# Shaping a minibinder for a Micromonospora zinc-finger protein

A leucine on a loop rich in glycine and valine marks this site on a zinc-finger domain-containing protein from Micromonospora. Charged residues border the loop, and an 81-residue helical minibinder is modelled against it. All structures and binding outcomes here are computed, not measured.

Target sequence: MSGVEWRYTPAGRVKHALRHSRDAVAVCGVGLLPASEWRGTGGQAEYELVARLPMCQRCAHAIGGGR

Starting binder: SPEELALLDEEMRNDPEFQRIIRHQARYSIRRYGQSPDLLSRFSPAEWRSIYRNYRRNPRIWRETFRESEAELAAAEAAAQ

Predicted complex (target, then binder):
């Protein structure tokens, strides 16, 4: 897990990588949302959705190529 | 320190590349991820600093993403005409 937390936006169809749980922006620079509105830690249903959602391709690139 | 935070805030306000990129990324988030149109007005000062530090940490990734997402939006607009 390259030191990132996977989260999603309420309307999102992909999950984004956050370097810290309180960040307002994903590592790719495109996932923008106030820190309190990022989803993925609000219970079992959110945990399961994070597991199912596809990765944002820009986040995946940033983790793999931006180290 | 409060002094370092004030300098960071000033640096951010006066960084034309960051200001250009962040406006584009907000527009992209609104269009592609369904965020509210007032997205940029909803960040606290601490959140703005976090966003700017993320940019400063890896500006190459932000520039690459900007170019790619800009091309994506342009293609989508052309297809809609």
């Amino acid at each position: 897990m390259s030191g990132v937390e996977w989260r999603y936006t309420p309307a999102g169809r992909v999950k984004h990588a956050l370097r810290h749980s309180r960040d307002a922006v994903a590592v790719c620079g495109v996932g923008l949302l106030p820190a309190s509105e990022w989803r993925g830690t609000g219970g079992q249903a959110e945990y399961e959705l994070v597991a199912r959602l596809p990765m944002c391709q820009r986040c995946a690139h940033a983790i793999g190529g931006g180290r | 320190s409060p002094e370092e935070l004030a300098l960071l805030d000033e640096e951010m306000r006066n960084d034309p590349e960051f200001q250009r990129i962040i406006r584009h990324q907000a527009r992209y988030s609104i269009r592609r991820y369904g965020q509210s149109p007032d997205l940029l007005s909803r960040f606290s000062p601490a959140e703005w600093r976090s966003i700017y530090r993320n940019y400063r940490r890896n500006p190459r990734i932000w520039r690459e993403t900007f170019r790619e997402s800009e091309a994506e939006l342009a293609a989508a607009e052309a297809a809609a005409q």

Each mutant is compared with the template, meaning the best design so far.

## Around the target's L32, P34 and R19

Binder F43 rests on target A24, L32, L33 and P34, while binder E47 touches A24 and P34 and hydrogen-bonds to the A35 backbone. Is F43→M + E47→K predicted to bind more tightly or more loosely? Far more loosely. No reliable pose emerges, so the lost ring, the reversed charge or both could be responsible.

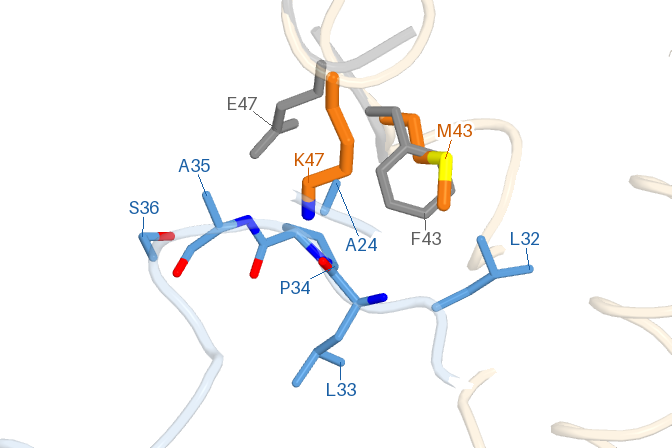
F43→M + E47→K laid onto the template's pose, with old side chains gray, new ones orange, and target A24 and L32 through S36 blue. Each close-up shows one of several predicted models, with close polar atoms joined by dashes; the text goes by what most predictions agree on, which may be fewer bonds.

Imagine changing only R57→Q, where the binder's arginine lies against the like-charged target R19. How would predicted affinity compare? It is roughly unchanged. The glutamine makes no lasting contact, so relief from repulsion may offset lost packing.

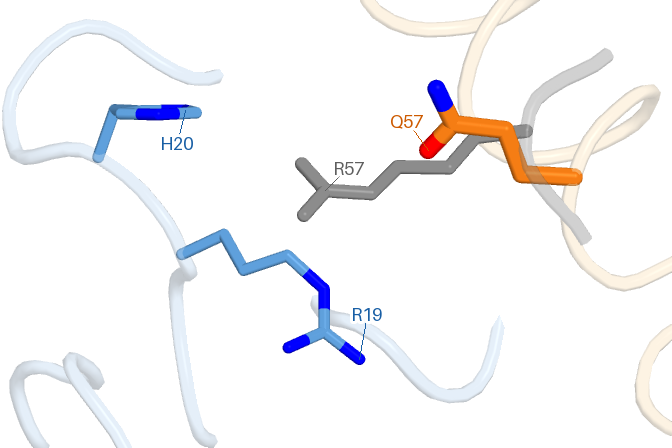
R57→Q beside target R19 and H20.

## Helix 4 and the outlying positions

In binder helix 4, W62 sits on target V25 and G29, while A76 has no steady partner. Is W62→F + A76→E an upgrade or a downgrade in modelled binding? An upgrade, and it becomes the template. F62 keeps both contacts, and binder Q35, L39 and N54 gain target E37, P34 and D23 respectively, though some contacts with target V30 and R58 disappear. The smaller ring may seat better, but this pair cannot separate its effect from that of E76.

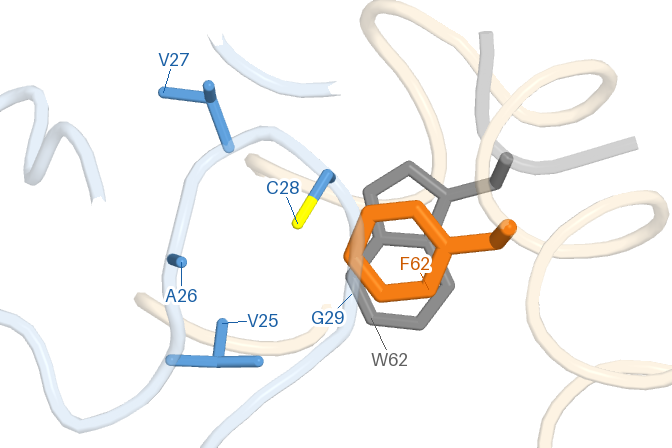
W62→F against target V25 through G29.

L7, in binder helix 1, lies away from the target. Is L7→E expected to be a stronger binder? No, it binds about as well in the model. The glutamate also touches no target residue, which probably explains the indifference.

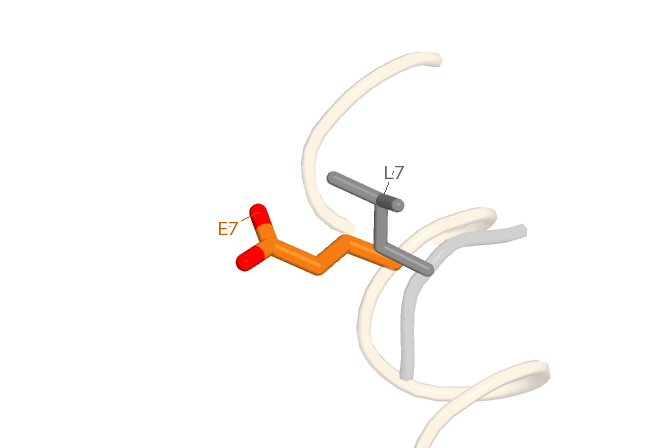
L7→E, with no target residue close enough to draw.

Binder F62 covers target V25 and G29, and binder E72, initially paired with target R58, now lacks a steady contact. Does predicted binding drop with F62→W + E72→A? Yes, it drops. Tryptophan touches the same residues, but the contacts recently gained by binder Q35, L39 and N54 give way to others. This reversal suggests that the ring matters, although A72, still out of contact, may contribute.

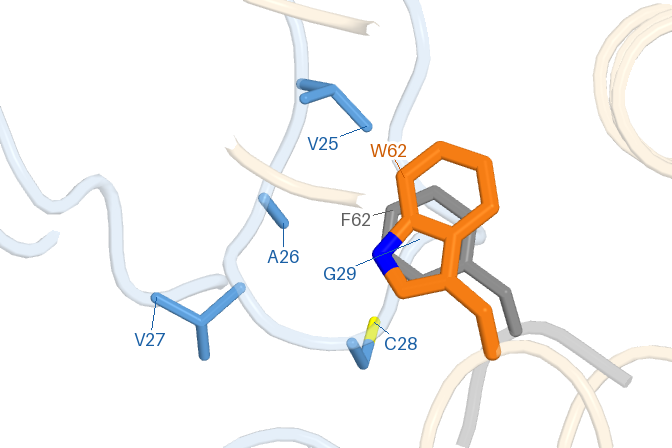
F62→W against target V25 through G29.

P45, in binder helix 3, has no regular target partner. Does P45→R give a tighter or a looser modelled complex? Neither; it roughly matches the template. The arginine finds no partner either, suggesting that this position contributes little.

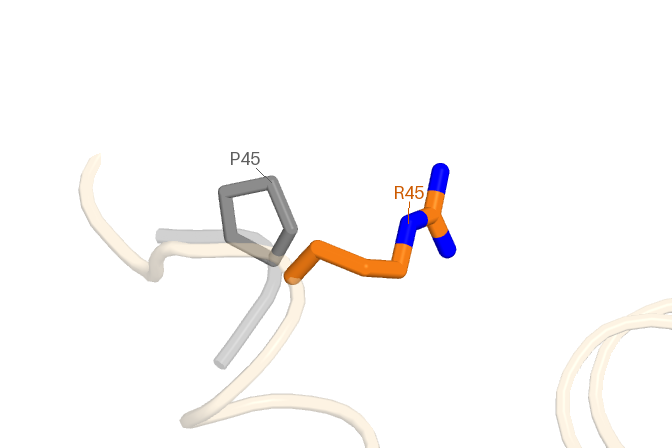
P45→R, with no target residue within drawing range.

Suppose R57→Q is made on the present template, where binder R57 still meets target R19. How would computed affinity compare? It is again comparable. This time glutamine touches R19 and hydrogen-bonds to it, so an attractive-looking bond need not bring a net gain.

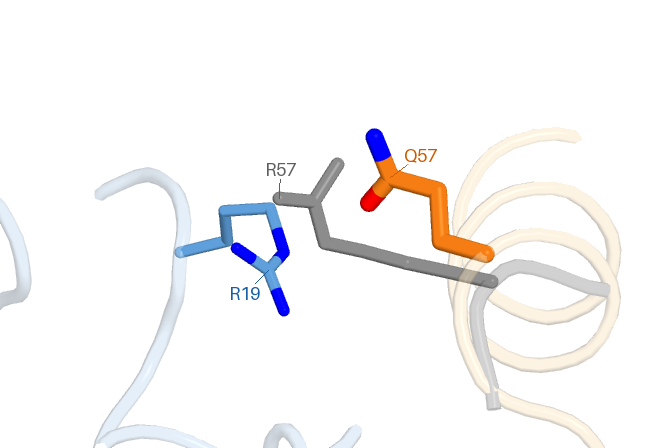
R57→Q next to target R19.

F66, in binder helix 4, makes no sustained target contact. Is F66→A a stronger binder in the prediction? Yes, stronger, and the mutation is carried forward. The alanine stays out of contact, but binder Q25 gains a hydrogen bond to the target G29 backbone, and binder Y33 and I61 reach target L33 and A62 respectively. Removing bulk may let the helices settle differently.

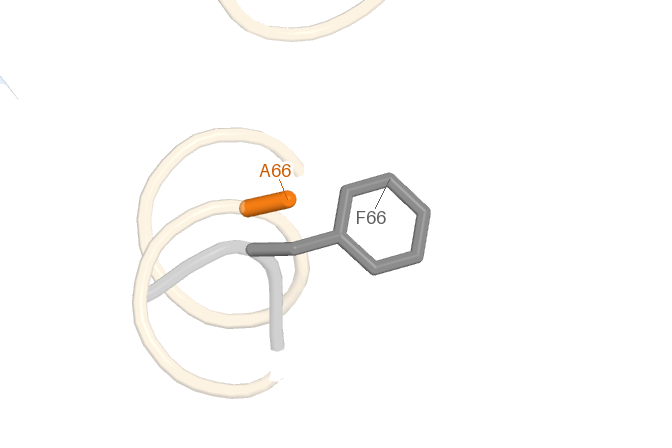
F66→A, with no target residue near enough to show.

## Along the target's V25 to P34 loop

Binder F62 now lies on target V25, C28 and G29. Binder T65 hydrogen-bonds to the C28 backbone and touches target V30 and R58. Does modelled binding fall with F62→W + T65→W? Yes, steeply. W62 retains only V25, while W65 meets target V27 and C28 and bonds to R58 through its own backbone, giving up the C28 hydrogen bond. Two bulky rings probably crowd the loop, though their shares of the loss are unknown.

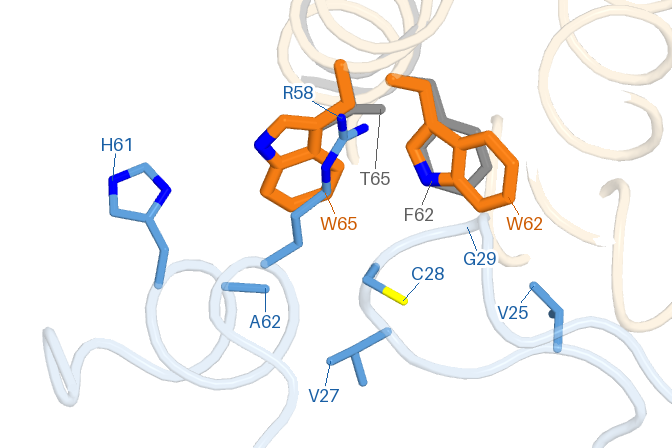
F62→W + T65→W near target V25, V27, C28, G29 and R58, with the old binder laid onto the new pose.

F62→L replaces the binder's ring over target V25, C28 and G29 with a branched side chain. Is the predicted grip tighter or looser? Much looser. Leucine keeps only G29, suggesting that it is too small or the wrong shape to span the patch.

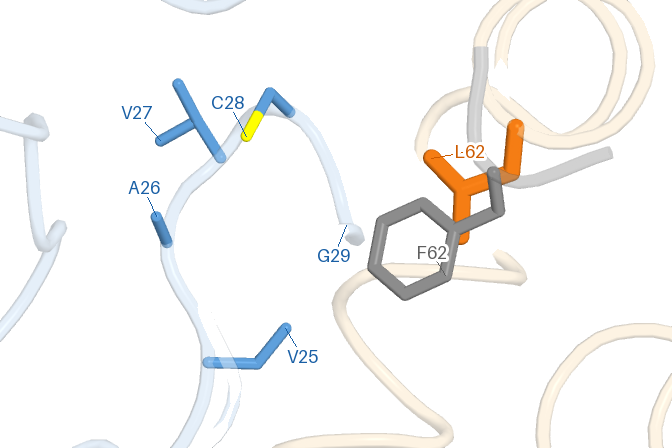
F62→L against target V25 through G29.

Picture I22→P + L39→M, where I22 in binder helix 2 grazes target L32 and L39 in the binder's loop leans on target P34. How would expected affinity compare? It is far lower. P22 still only brushes L32, M39 moves from P34 to L32, and binder Q25 loses its bond to target G29. Proline may distort the helix, but the methionine could also be at fault.

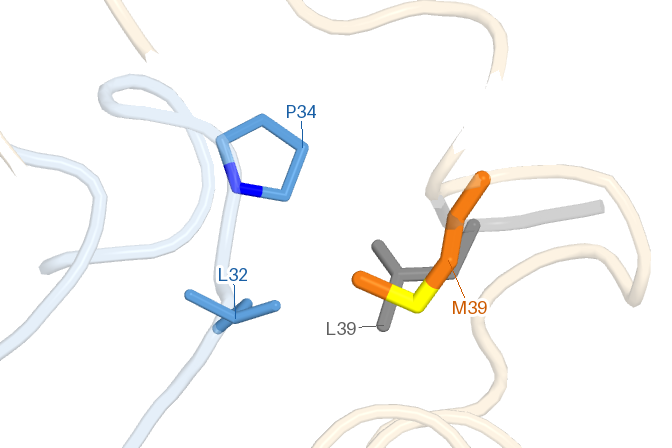
L39→M beside target L32 and P34.

F62→Y adds a hydroxyl to the binder ring that covers target V25, C28 and G29. Is that a predicted upgrade or downgrade? A large downgrade. Tyrosine holds only G29, and binder Q25 and N54 lose their hydrogen bonds to target G29 and D23. The patch seems to accommodate the extra length and polarity poorly.

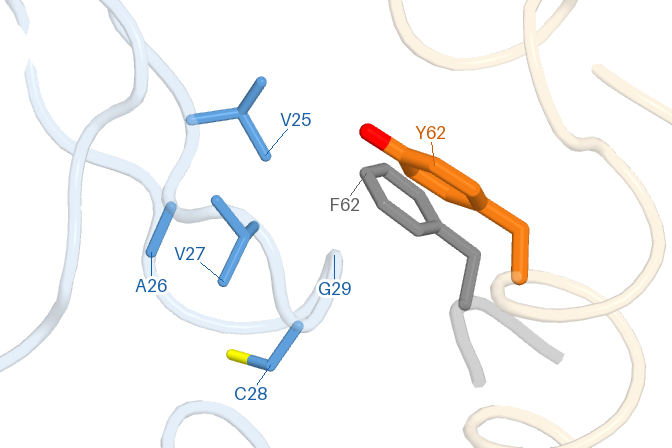
F62→Y against target V25 through G29.

## The charged rim

N54, in binder helix 3, hydrogen-bonds to target D23 and rests against V25. Is N54→S computed to bind more strongly? No, it is weaker. Serine only skims both residues, probably because it is too short to engage them.

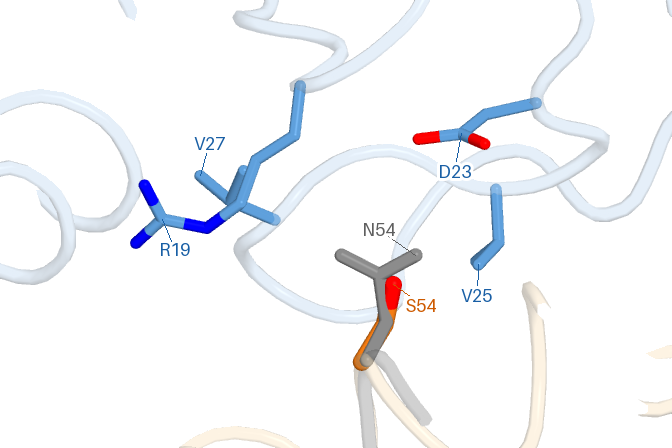
N54→S among target R19, D23, V25 and V27.

R32, in binder helix 2, has no steady hold on the target. Does predicted binding drop with R32→K? No, it holds steady. Lysine keeps the charge and just grazes target A11, so the interface likely changes little.

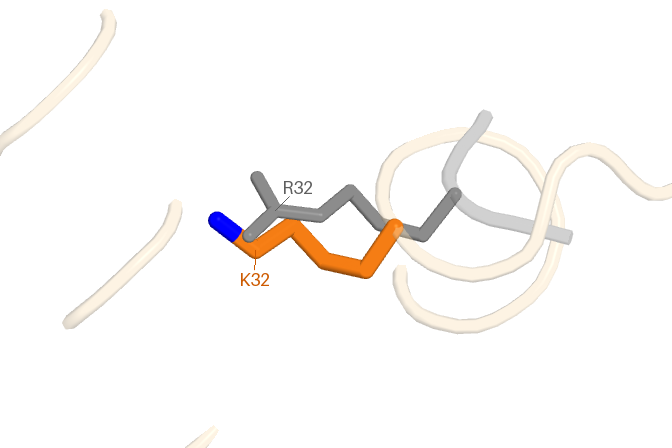
R32→K, with no target residue close enough to appear.

E68, in binder helix 4, forms a salt bridge with target R58. Is E68→A modelled as a tighter or a looser binder? Far tighter, and it becomes the template. Alanine scarcely reaches R58, which binder I61 now contacts. Binder I22 settles onto target L32, while binder Q25 leaves L32 and shifts its hydrogen bond from the backbone of target G29 to that of G31. Exposed salt bridges often contribute little, and this one may have held the binder in a less favorable position.

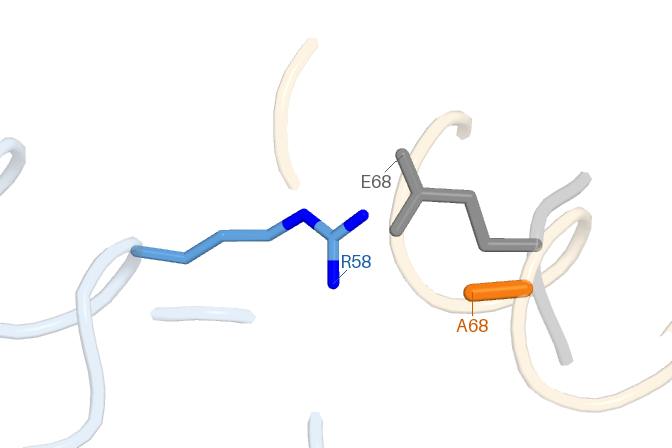
E68→A facing target R58.

Consider R60→W, at a position in binder helix 4 with no stable target contact. How would predicted affinity compare? It is lower than the template's. Tryptophan gains no steady partner, and the contacts do not explain the loss.

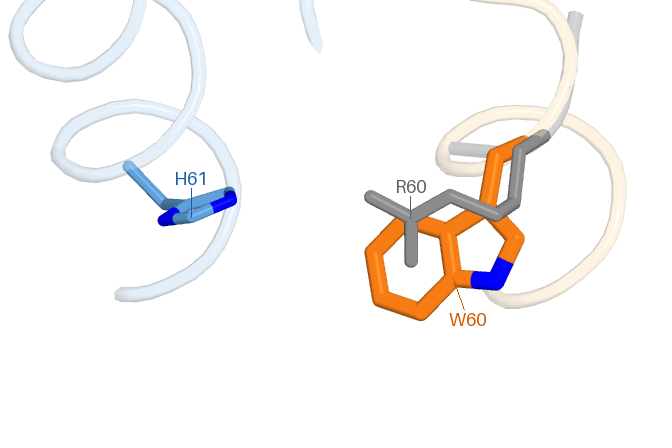
R60→W near target H61.

## The whole interface

The best design carries W62→F + F66→A + E68→A + A76→E. It has a confidently modelled interface and is predicted to bind far better than the starting binder.

Its sequence: SPEELALLDEEMRNDPEFQRIIRHQARYSIRRYGQSPDLLSRFSPAEWRSIYRNYRRNPRIFRETARASEAELAAEEAAAQ

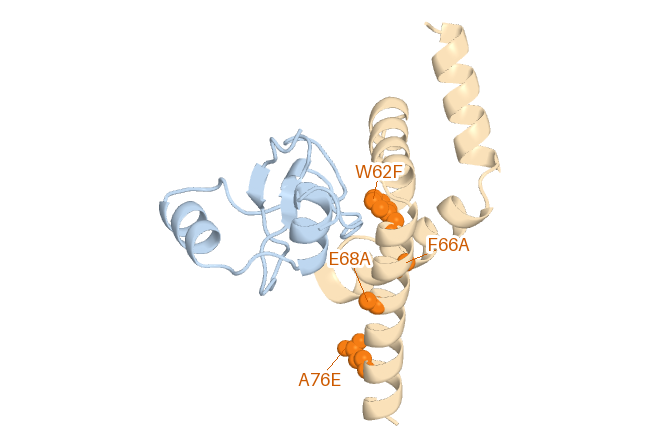
The final complex, with the target pale blue, the binder pale orange, and side chains that differ from the start as orange spheres.

What does this target want from a binder? The predictions favor closely fitted nonpolar side chains along its loop. At binder position 62, phenylalanine suits target V25, C28 and G29 far better than leucine or tyrosine, and apparently better than tryptophan. Binder I22, F43 and I51 surround target L32, while binder L39 covers target P34 and binder Y33 spans target T9, P10, G31 and L33.

Polar side chains complete the fit. Binder S50 and N54 bond to target D23, with asparagine favored over serine at 54, and binder Q25, S29 and T65 bond to the loop's backbone. Alanine is favored over phenylalanine at binder position 66 and over glutamate at 68, even at the cost of a salt bridge. Binder positions 7, 32, 45 and 57 tolerate the mutations tried.

The predictions argue against tryptophan at binder position 60 and against the pairs F43→M + E47→K, I22→P + L39→M and F62→W + T65→W. Overall, they reward a close fit to the loop more than added bulk or charge pairing.